Designing a minibinder against Protein NATD1

The target is Protein NATD1 from Boreoeutheria: MAHAALPSALEQSGPIRVEHDRQRRQFSVRLNGCHDRAVLLYEYVGKRIVDLQHTEVPDAYRGRGIAKHLAKAALDFVVEEDLKAHLTCWYIQKYVKENPLPQYLERLQP

The starting design is a 75-residue minibinder: QTREELLADVRFMLEQYENQPMPGQDTRIAIHRRMIALLENGGTGEDFREVAASIDASKFGALKIMAEIIARALQ

Predicted complex (target, then binder):
Amino acid sequence: MAHAALPSALEQSGPIRVEHDRQRRQFSVRLNGCHDRAVLLYEYVGKRIVDLQHTEVPDAYRGRGIAKHLAKAALDFVVEEDLKAHLTCWYIQKYVKENPLPQYLERLQP
Amino acid sequence: QTREELLADVRFMLEQYENQPMPGQDTRIAIHRRMIALLENGGTGEDFREVAASIDASKFGALKIMAEIIARALQ
Repeated sequence: MAHAALPSALEQSGPIRVEHDRQRRQFSVRLNGCHDRAVLLYEYVGKRIVDLQHTEVPDAYRGRGIAKHLAKAALDFVVEEDLKAHLTCWYIQKYVKENPLPQYLERLQP
Repeated sequence: QTREELLADVRFMLEQYENQPMPGQDTRIAIHRRMIALLENGGTGEDFREVAASIDASKFGALKIMAEIIARALQ
């Protein structure tokens, strides 16, 4: 039986942990305990405005809720830091439509 | 966002790029200065849509987004 792209992550339990690197302006989840990462990238486009630009989850790790954790972490950051967010990333646009929390919606930069 | 608030934001972002050089630095500075000049001299949303259209998103995507935000705010 072929085990295409089921890495040892099936043997890992515990919550998905999102790391926030403010200098690289990225959120990430370490995968397989090594160099693989899922990421969400953002940039400042004003003093209090960020653009949430790109979400990438390696194919082998799709379907496990990783992108949802990344999007939530990024939007929670926007709320916590009292920022506005422009949403370039299609996935984050979708996430907000599916999770239209008032604190997210009021901070969207048109 | 008022014109004064937009101007303050662009000036702040210019200061950040001046303090943290990046590839294409001369272009980044020139774009910021162009936007500042437009904001100071009655530039319109249409002027900023033109600025955004001239920006290569693969290299200067954040600046393109900044110009688009200003364009919408001035409509």

The site centres on the target's strand residues Glu43, Tyr44 and Val45 and the following loop at Gly46 and Lys47. Binder helix 1 lies along that strand and loop, while helix 4 covers target Val45 and reaches the target's Asp51, His86 and C-terminal tail. All structures and binding effects described here are computed by a prediction model, not measured in a laboratory.

Each candidate is made from, and compared with, the best design so far, called the parent. Target residues are labelled as such, and all others are the binder's.

The first candidate changes Ala37 to Arg and Ile65 to Arg, and is predicted to bind far more weakly. Ala37, in helix 2, has no lasting target contact, whereas Ile65, in helix 4, rests against target Val45, Asp51 and His86. The candidate cannot be placed reliably on the target. A long, charged side chain probably fits poorly at 65, but the two changes are not separated.

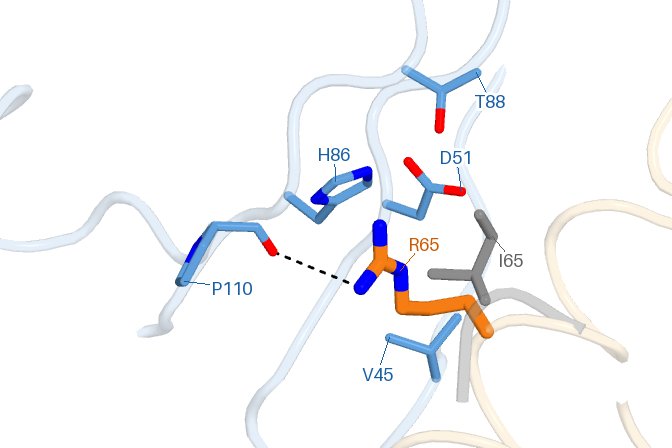
Ile65 to Arg, with the old side chain gray, the new one orange, and target residues including Val45, Asp51 and His86 blue. Each close-up shows one of several predicted models, with close polar atoms joined by dashes; the description keeps to bonds found in a majority of the models.

Changing Ile65 to Pro and Arg72 to His is expected to give a much weaker binder. In the parent, Arg72 of helix 4 hydrogen-bonds to the backbone of target Pro110. No dependable binding arrangement emerges for the candidate. Proline lacks the amide hydrogen a helix uses, so it may distort helix 4 as well as remove the isoleucine's packing.

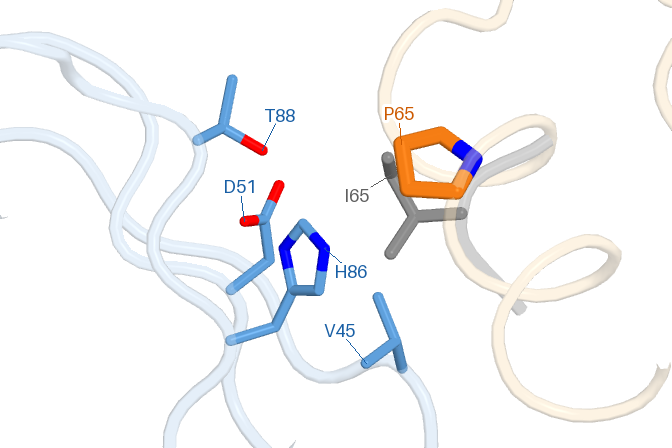
Ile65 to Pro, overlaid on the parent's pose, near target Val45, Asp51 and His86.

With Gln16 to Tyr, in helix 1, the design is predicted to bind far more tightly. Glutamine makes no persistent contact, while tyrosine grazes target Arg25 and Tyr44. Met22 also comes against target Arg25, and Ala62 against target Val45. The broad ring plausibly fills space at the edge of the interface and helps the binder settle. This candidate becomes the parent.

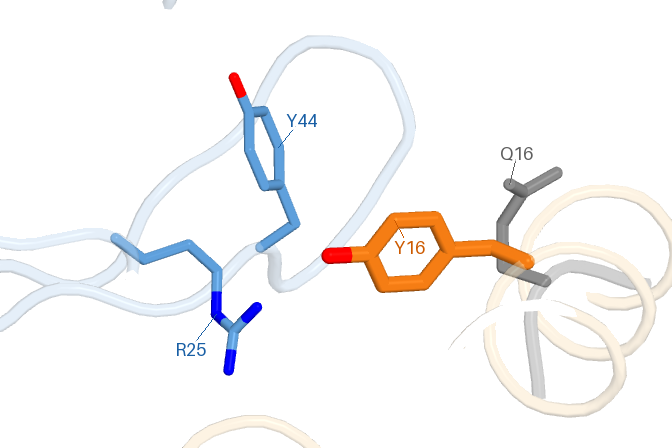
Gln16 to Tyr beside target Arg25 and Tyr44.

Met13 to Gln together with Ile65 to Gln is predicted to bind much more weakly. Met13, in helix 1, originally lies across target Tyr44, Val45 and Gly46. The binder now sits differently, with Gln13 hydrogen-bonding to the backbone of target Gln53 and Gln65 to that of target Arg24. These bonds apparently cannot replace the hydrophobic packing around target Val45.

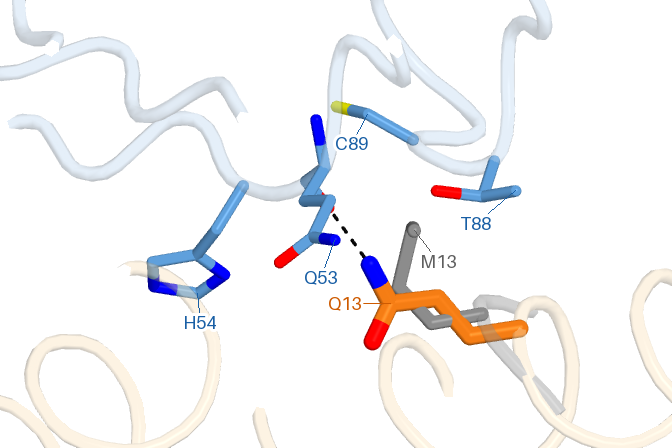
Met13 to Gln, with the old binder overlaid on the new pose, near target Gln53 and Thr88.

Next comes Tyr17 to Leu in helix 1, expected to be a weaker binder. The tyrosine hydrogen-bonds to target Glu43 and the backbone of target Tyr44, which a leucine side chain cannot do. The salt bridge from Arg28 to target Glu43 also disappears. Asp9 gains contacts with target Gly46 and Lys47, seemingly too little to compensate.

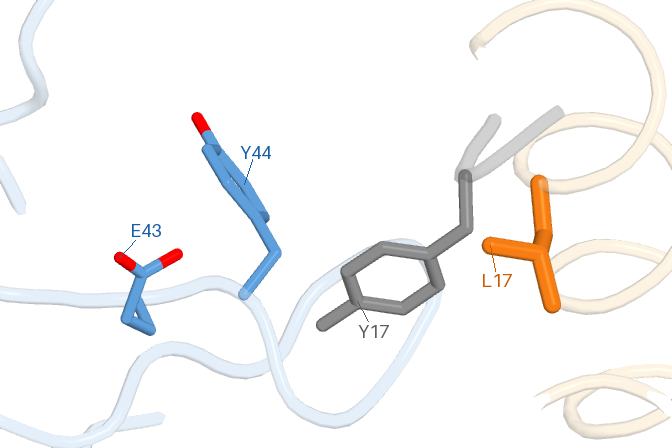
Tyr17 to Leu beside target Glu43 and Tyr44.

A candidate carrying Tyr16 to Phe and Met66 to Lys is predicted to bind far more weakly, and its position on the target is uncertain. In the parent, Met66 of helix 4 leans on target Val45. Lysine would bring a charge to that nonpolar surface, a likely penalty, though losing the hydroxyl at 16 may also matter.

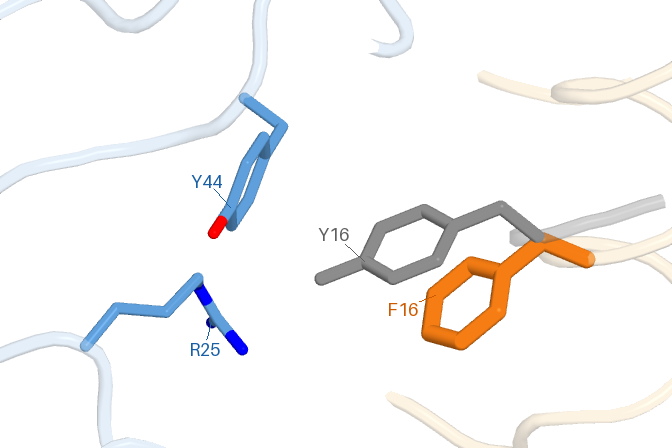
Tyr16 to Phe, overlaid on the parent's pose, beside target Arg25 and Tyr44.

Arg72 to Ala leaves predicted binding about the same. The hydrogen bond to target Pro110 goes, and alanine forms nothing lasting in its place. A bond to the very end of the target chain may be worth little. The parent keeps Arg72.

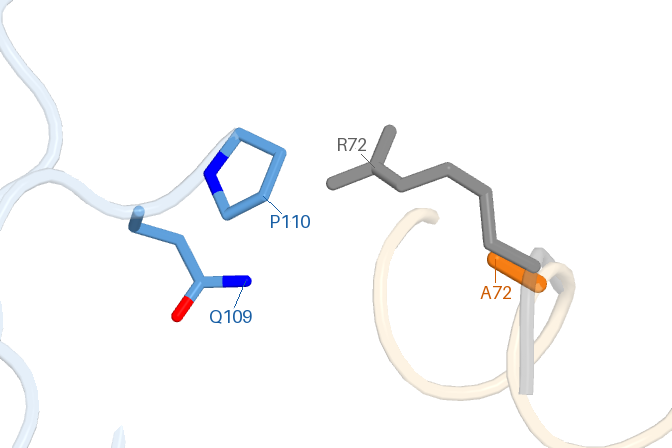
Arg72 to Ala near target Gln109 and Pro110.

Arg72 to Leu is expected to make a much weaker binder. Leucine likewise loses the bond to target Pro110 and holds no contact of its own. Since alanine gives up that bond without apparent cost, the contacts do not explain this result.

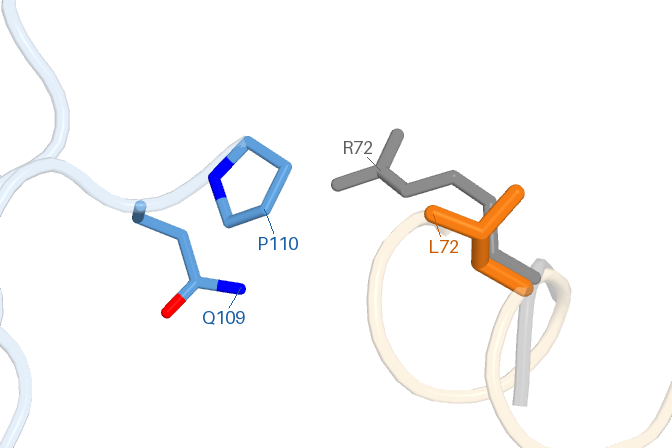
Arg72 to Leu near target Gln109 and Pro110.

The pairing of Phe12 to Tyr and Gln20 to Arg is predicted to bind more tightly. Either ring at 12, in helix 1, lies against target Lys47. In the following loop, Gln20 only brushes target Arg25, and Arg20 puts a like charge near it. The Tyr17 hydrogen bond and Arg28 salt bridge to target Glu43 are lost, as is the Met22 contact. The contacts offer no clear reason for the gain, and neither change can take sole credit. Both are carried forward.

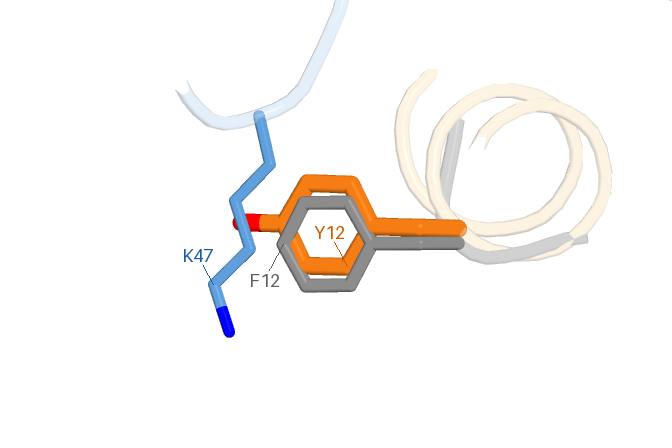
Phe12 to Tyr beside target Lys47.

On this new parent, Tyr16 to Met is predicted to bind much more weakly. The light contact with target Arg25 and Tyr44 vanishes, and Ala62 leaves target Val45, although Arg72 gains packing against target Pro110. A flexible hydrophobic chain appears to be no substitute for the ring.

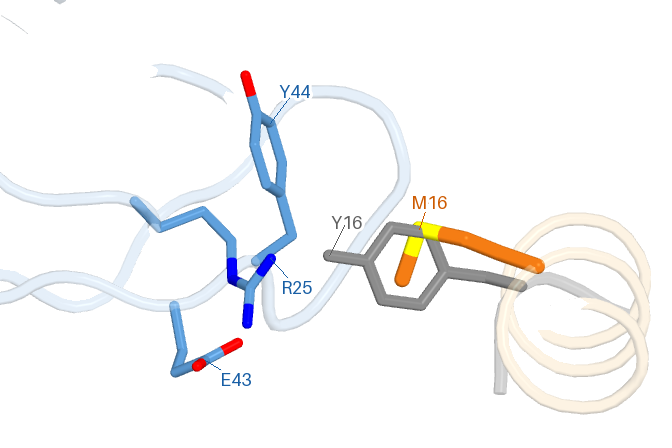
Tyr16 to Met near target Arg25, Glu43 and Tyr44.

Changing Ile65 to Leu is expected to yield a weaker binder. Leucine meets the same target residues, Val45, Asp51 and His86, and the Arg28 salt bridge returns, but Ala62 loses touch with target Val45. These side chains differ only in branching, which suggests that shape matters here as well as hydrophobicity.

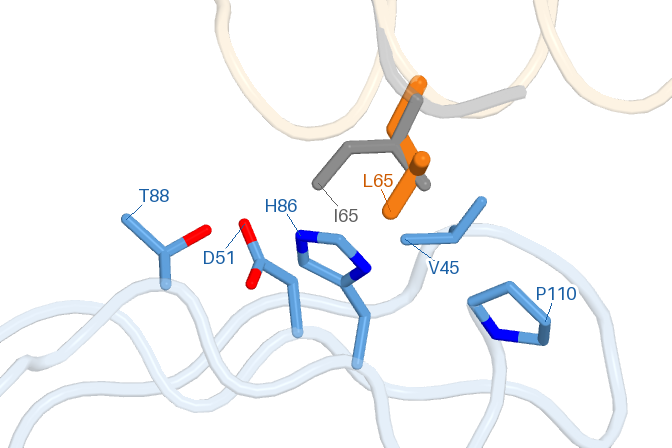
Ile65 to Leu among target Val45, Asp51 and His86.

With Ile69 to Phe, in helix 4, the design is predicted to bind far more weakly. Isoleucine sits against target Gln109, and the model finds no convincing complex with phenylalanine. The larger, rigid ring may not fit between the helix and the target.

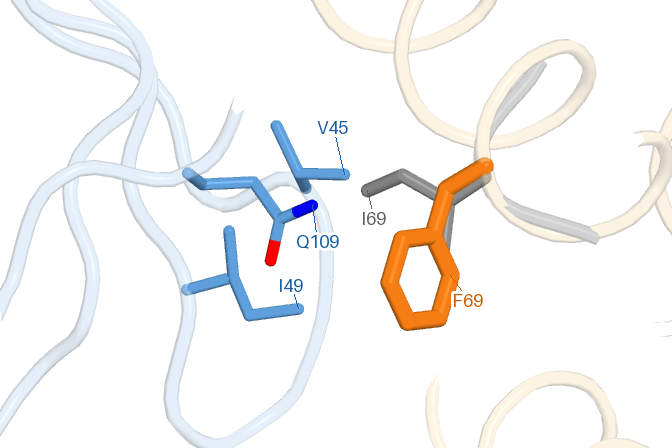
Ile69 to Phe, overlaid on the parent's pose, near target Val45, Ile49 and Gln109.

Tyr12 to Phe combined with Ala62 to Glu is expected to be a much weaker binder. The ring at 12 still meets target Lys47. Position 62, in helix 4, trades contact with target Val45 for target Glu43, and Met13 also comes off that valine. Bringing two carboxylates together is a plausible cause, though the reversal at 12 may contribute.

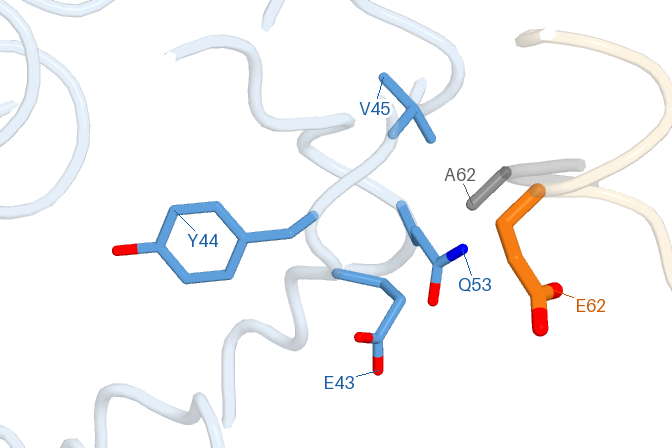
Ala62 to Glu near target Glu43, Tyr44 and Val45.

Ala62 to Ser with Ile69 to Thr is predicted to bind far more weakly, with no trustworthy placement. The parent's residues touch target Val45 and Gln109, respectively. Both replacements add hydroxyls to a largely nonpolar face and favor helix less, and either could be responsible.

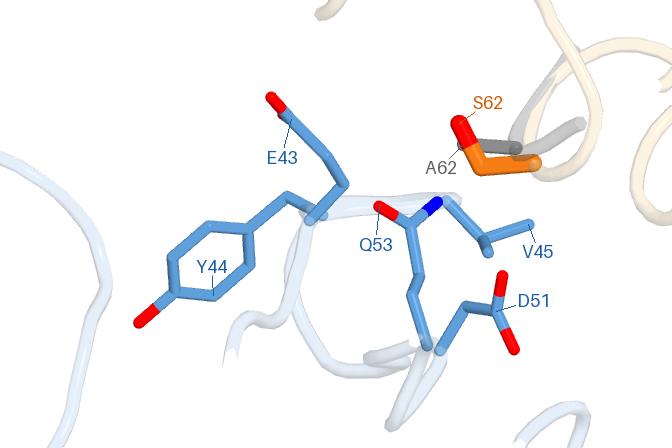
Ala62 to Ser, overlaid on the parent's pose, near target Glu43, Val45 and Asp51.

Returning Tyr16 to Gln gives a design expected to bind more weakly. Glutamine fails to keep contact with target Arg25 and Tyr44, and Ala62 shifts from target Val45 to target Glu43. Tyrosine thus seems to remain useful with Tyr12 and Arg20 present.

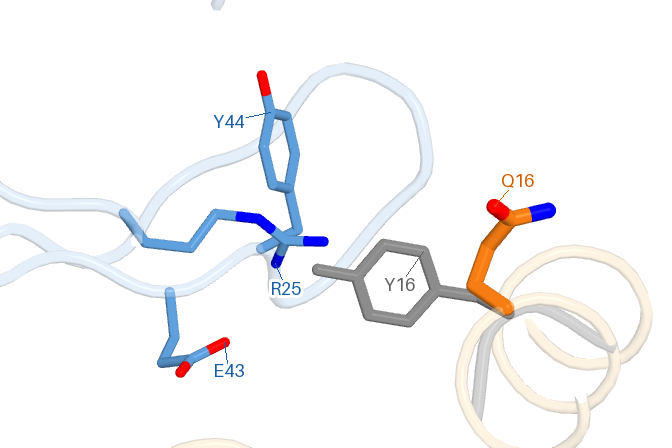
Tyr16 to Gln near target Arg25, Glu43 and Tyr44.

His32 to Ala, in helix 2, is predicted to bind more tightly. Neither residue has a lasting target contact, yet the interface adjusts. Tyr16 now lies against target Arg25 and hydrogen-bonds to the backbone of target Gln23, Tyr12 reaches target Tyr44, and Arg20 is no longer close to target Arg25. Met13 loses target Tyr44, and Ala62 loses target Val45. The effect is presumably indirect, perhaps through the way the binder's helices fit together. The change is kept.

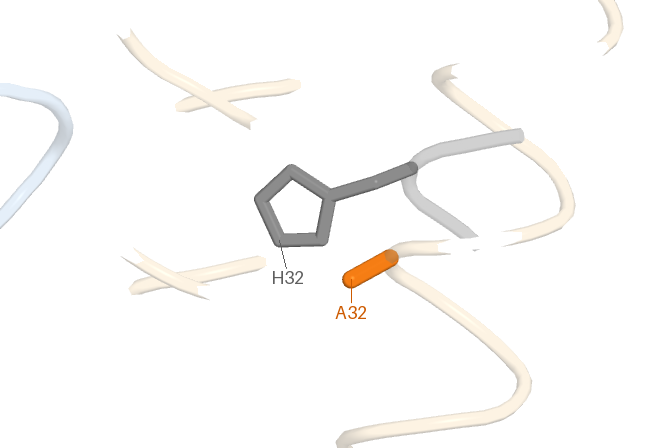
His32 to Ala, with no target residue near enough to draw.

This candidate is the best overall and carries Phe12 to Tyr, Gln16 to Tyr, Gln20 to Arg and His32 to Ala. Its interface is confidently modelled, and it is predicted to bind far more tightly than the start. Its sequence is: QTREELLADVRYMLEYYENRPMPGQDTRIAIARRMIALLENGGTGEDFREVAASIDASKFGALKIMAEIIARALQ

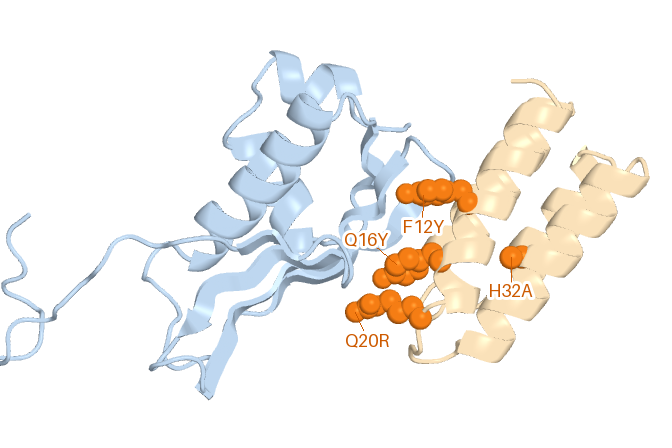
The final complex, with the target pale blue, the binder pale orange, and side chains that differ from the start as orange spheres.

Against this target, the predictions favor a closely fitted nonpolar patch over target Val45, made of Met13, Ile65 and Met66 and flanked by a small Ala62 and by Ile69. Along helix 1 they favor tyrosine, most clearly at 16 beside target Arg25, and also over leucine at 17. Tyr12 and Arg20 are supported only as a pair, and alanine is preferred to histidine at 32, away from the interface. Polar contacts complete the final model: Asp9 bonds to the backbone of target Lys47, Tyr16 and Arg20 bond to that of target Gln23, and Arg28 pairs with target Glu43. The predictions argue against charged or polar residues in and beside the nonpolar patch and against proline at 65, though these all come in paired changes. Single changes disfavor methionine or glutamine at 16, leucine at 65 or 72, and phenylalanine at 69.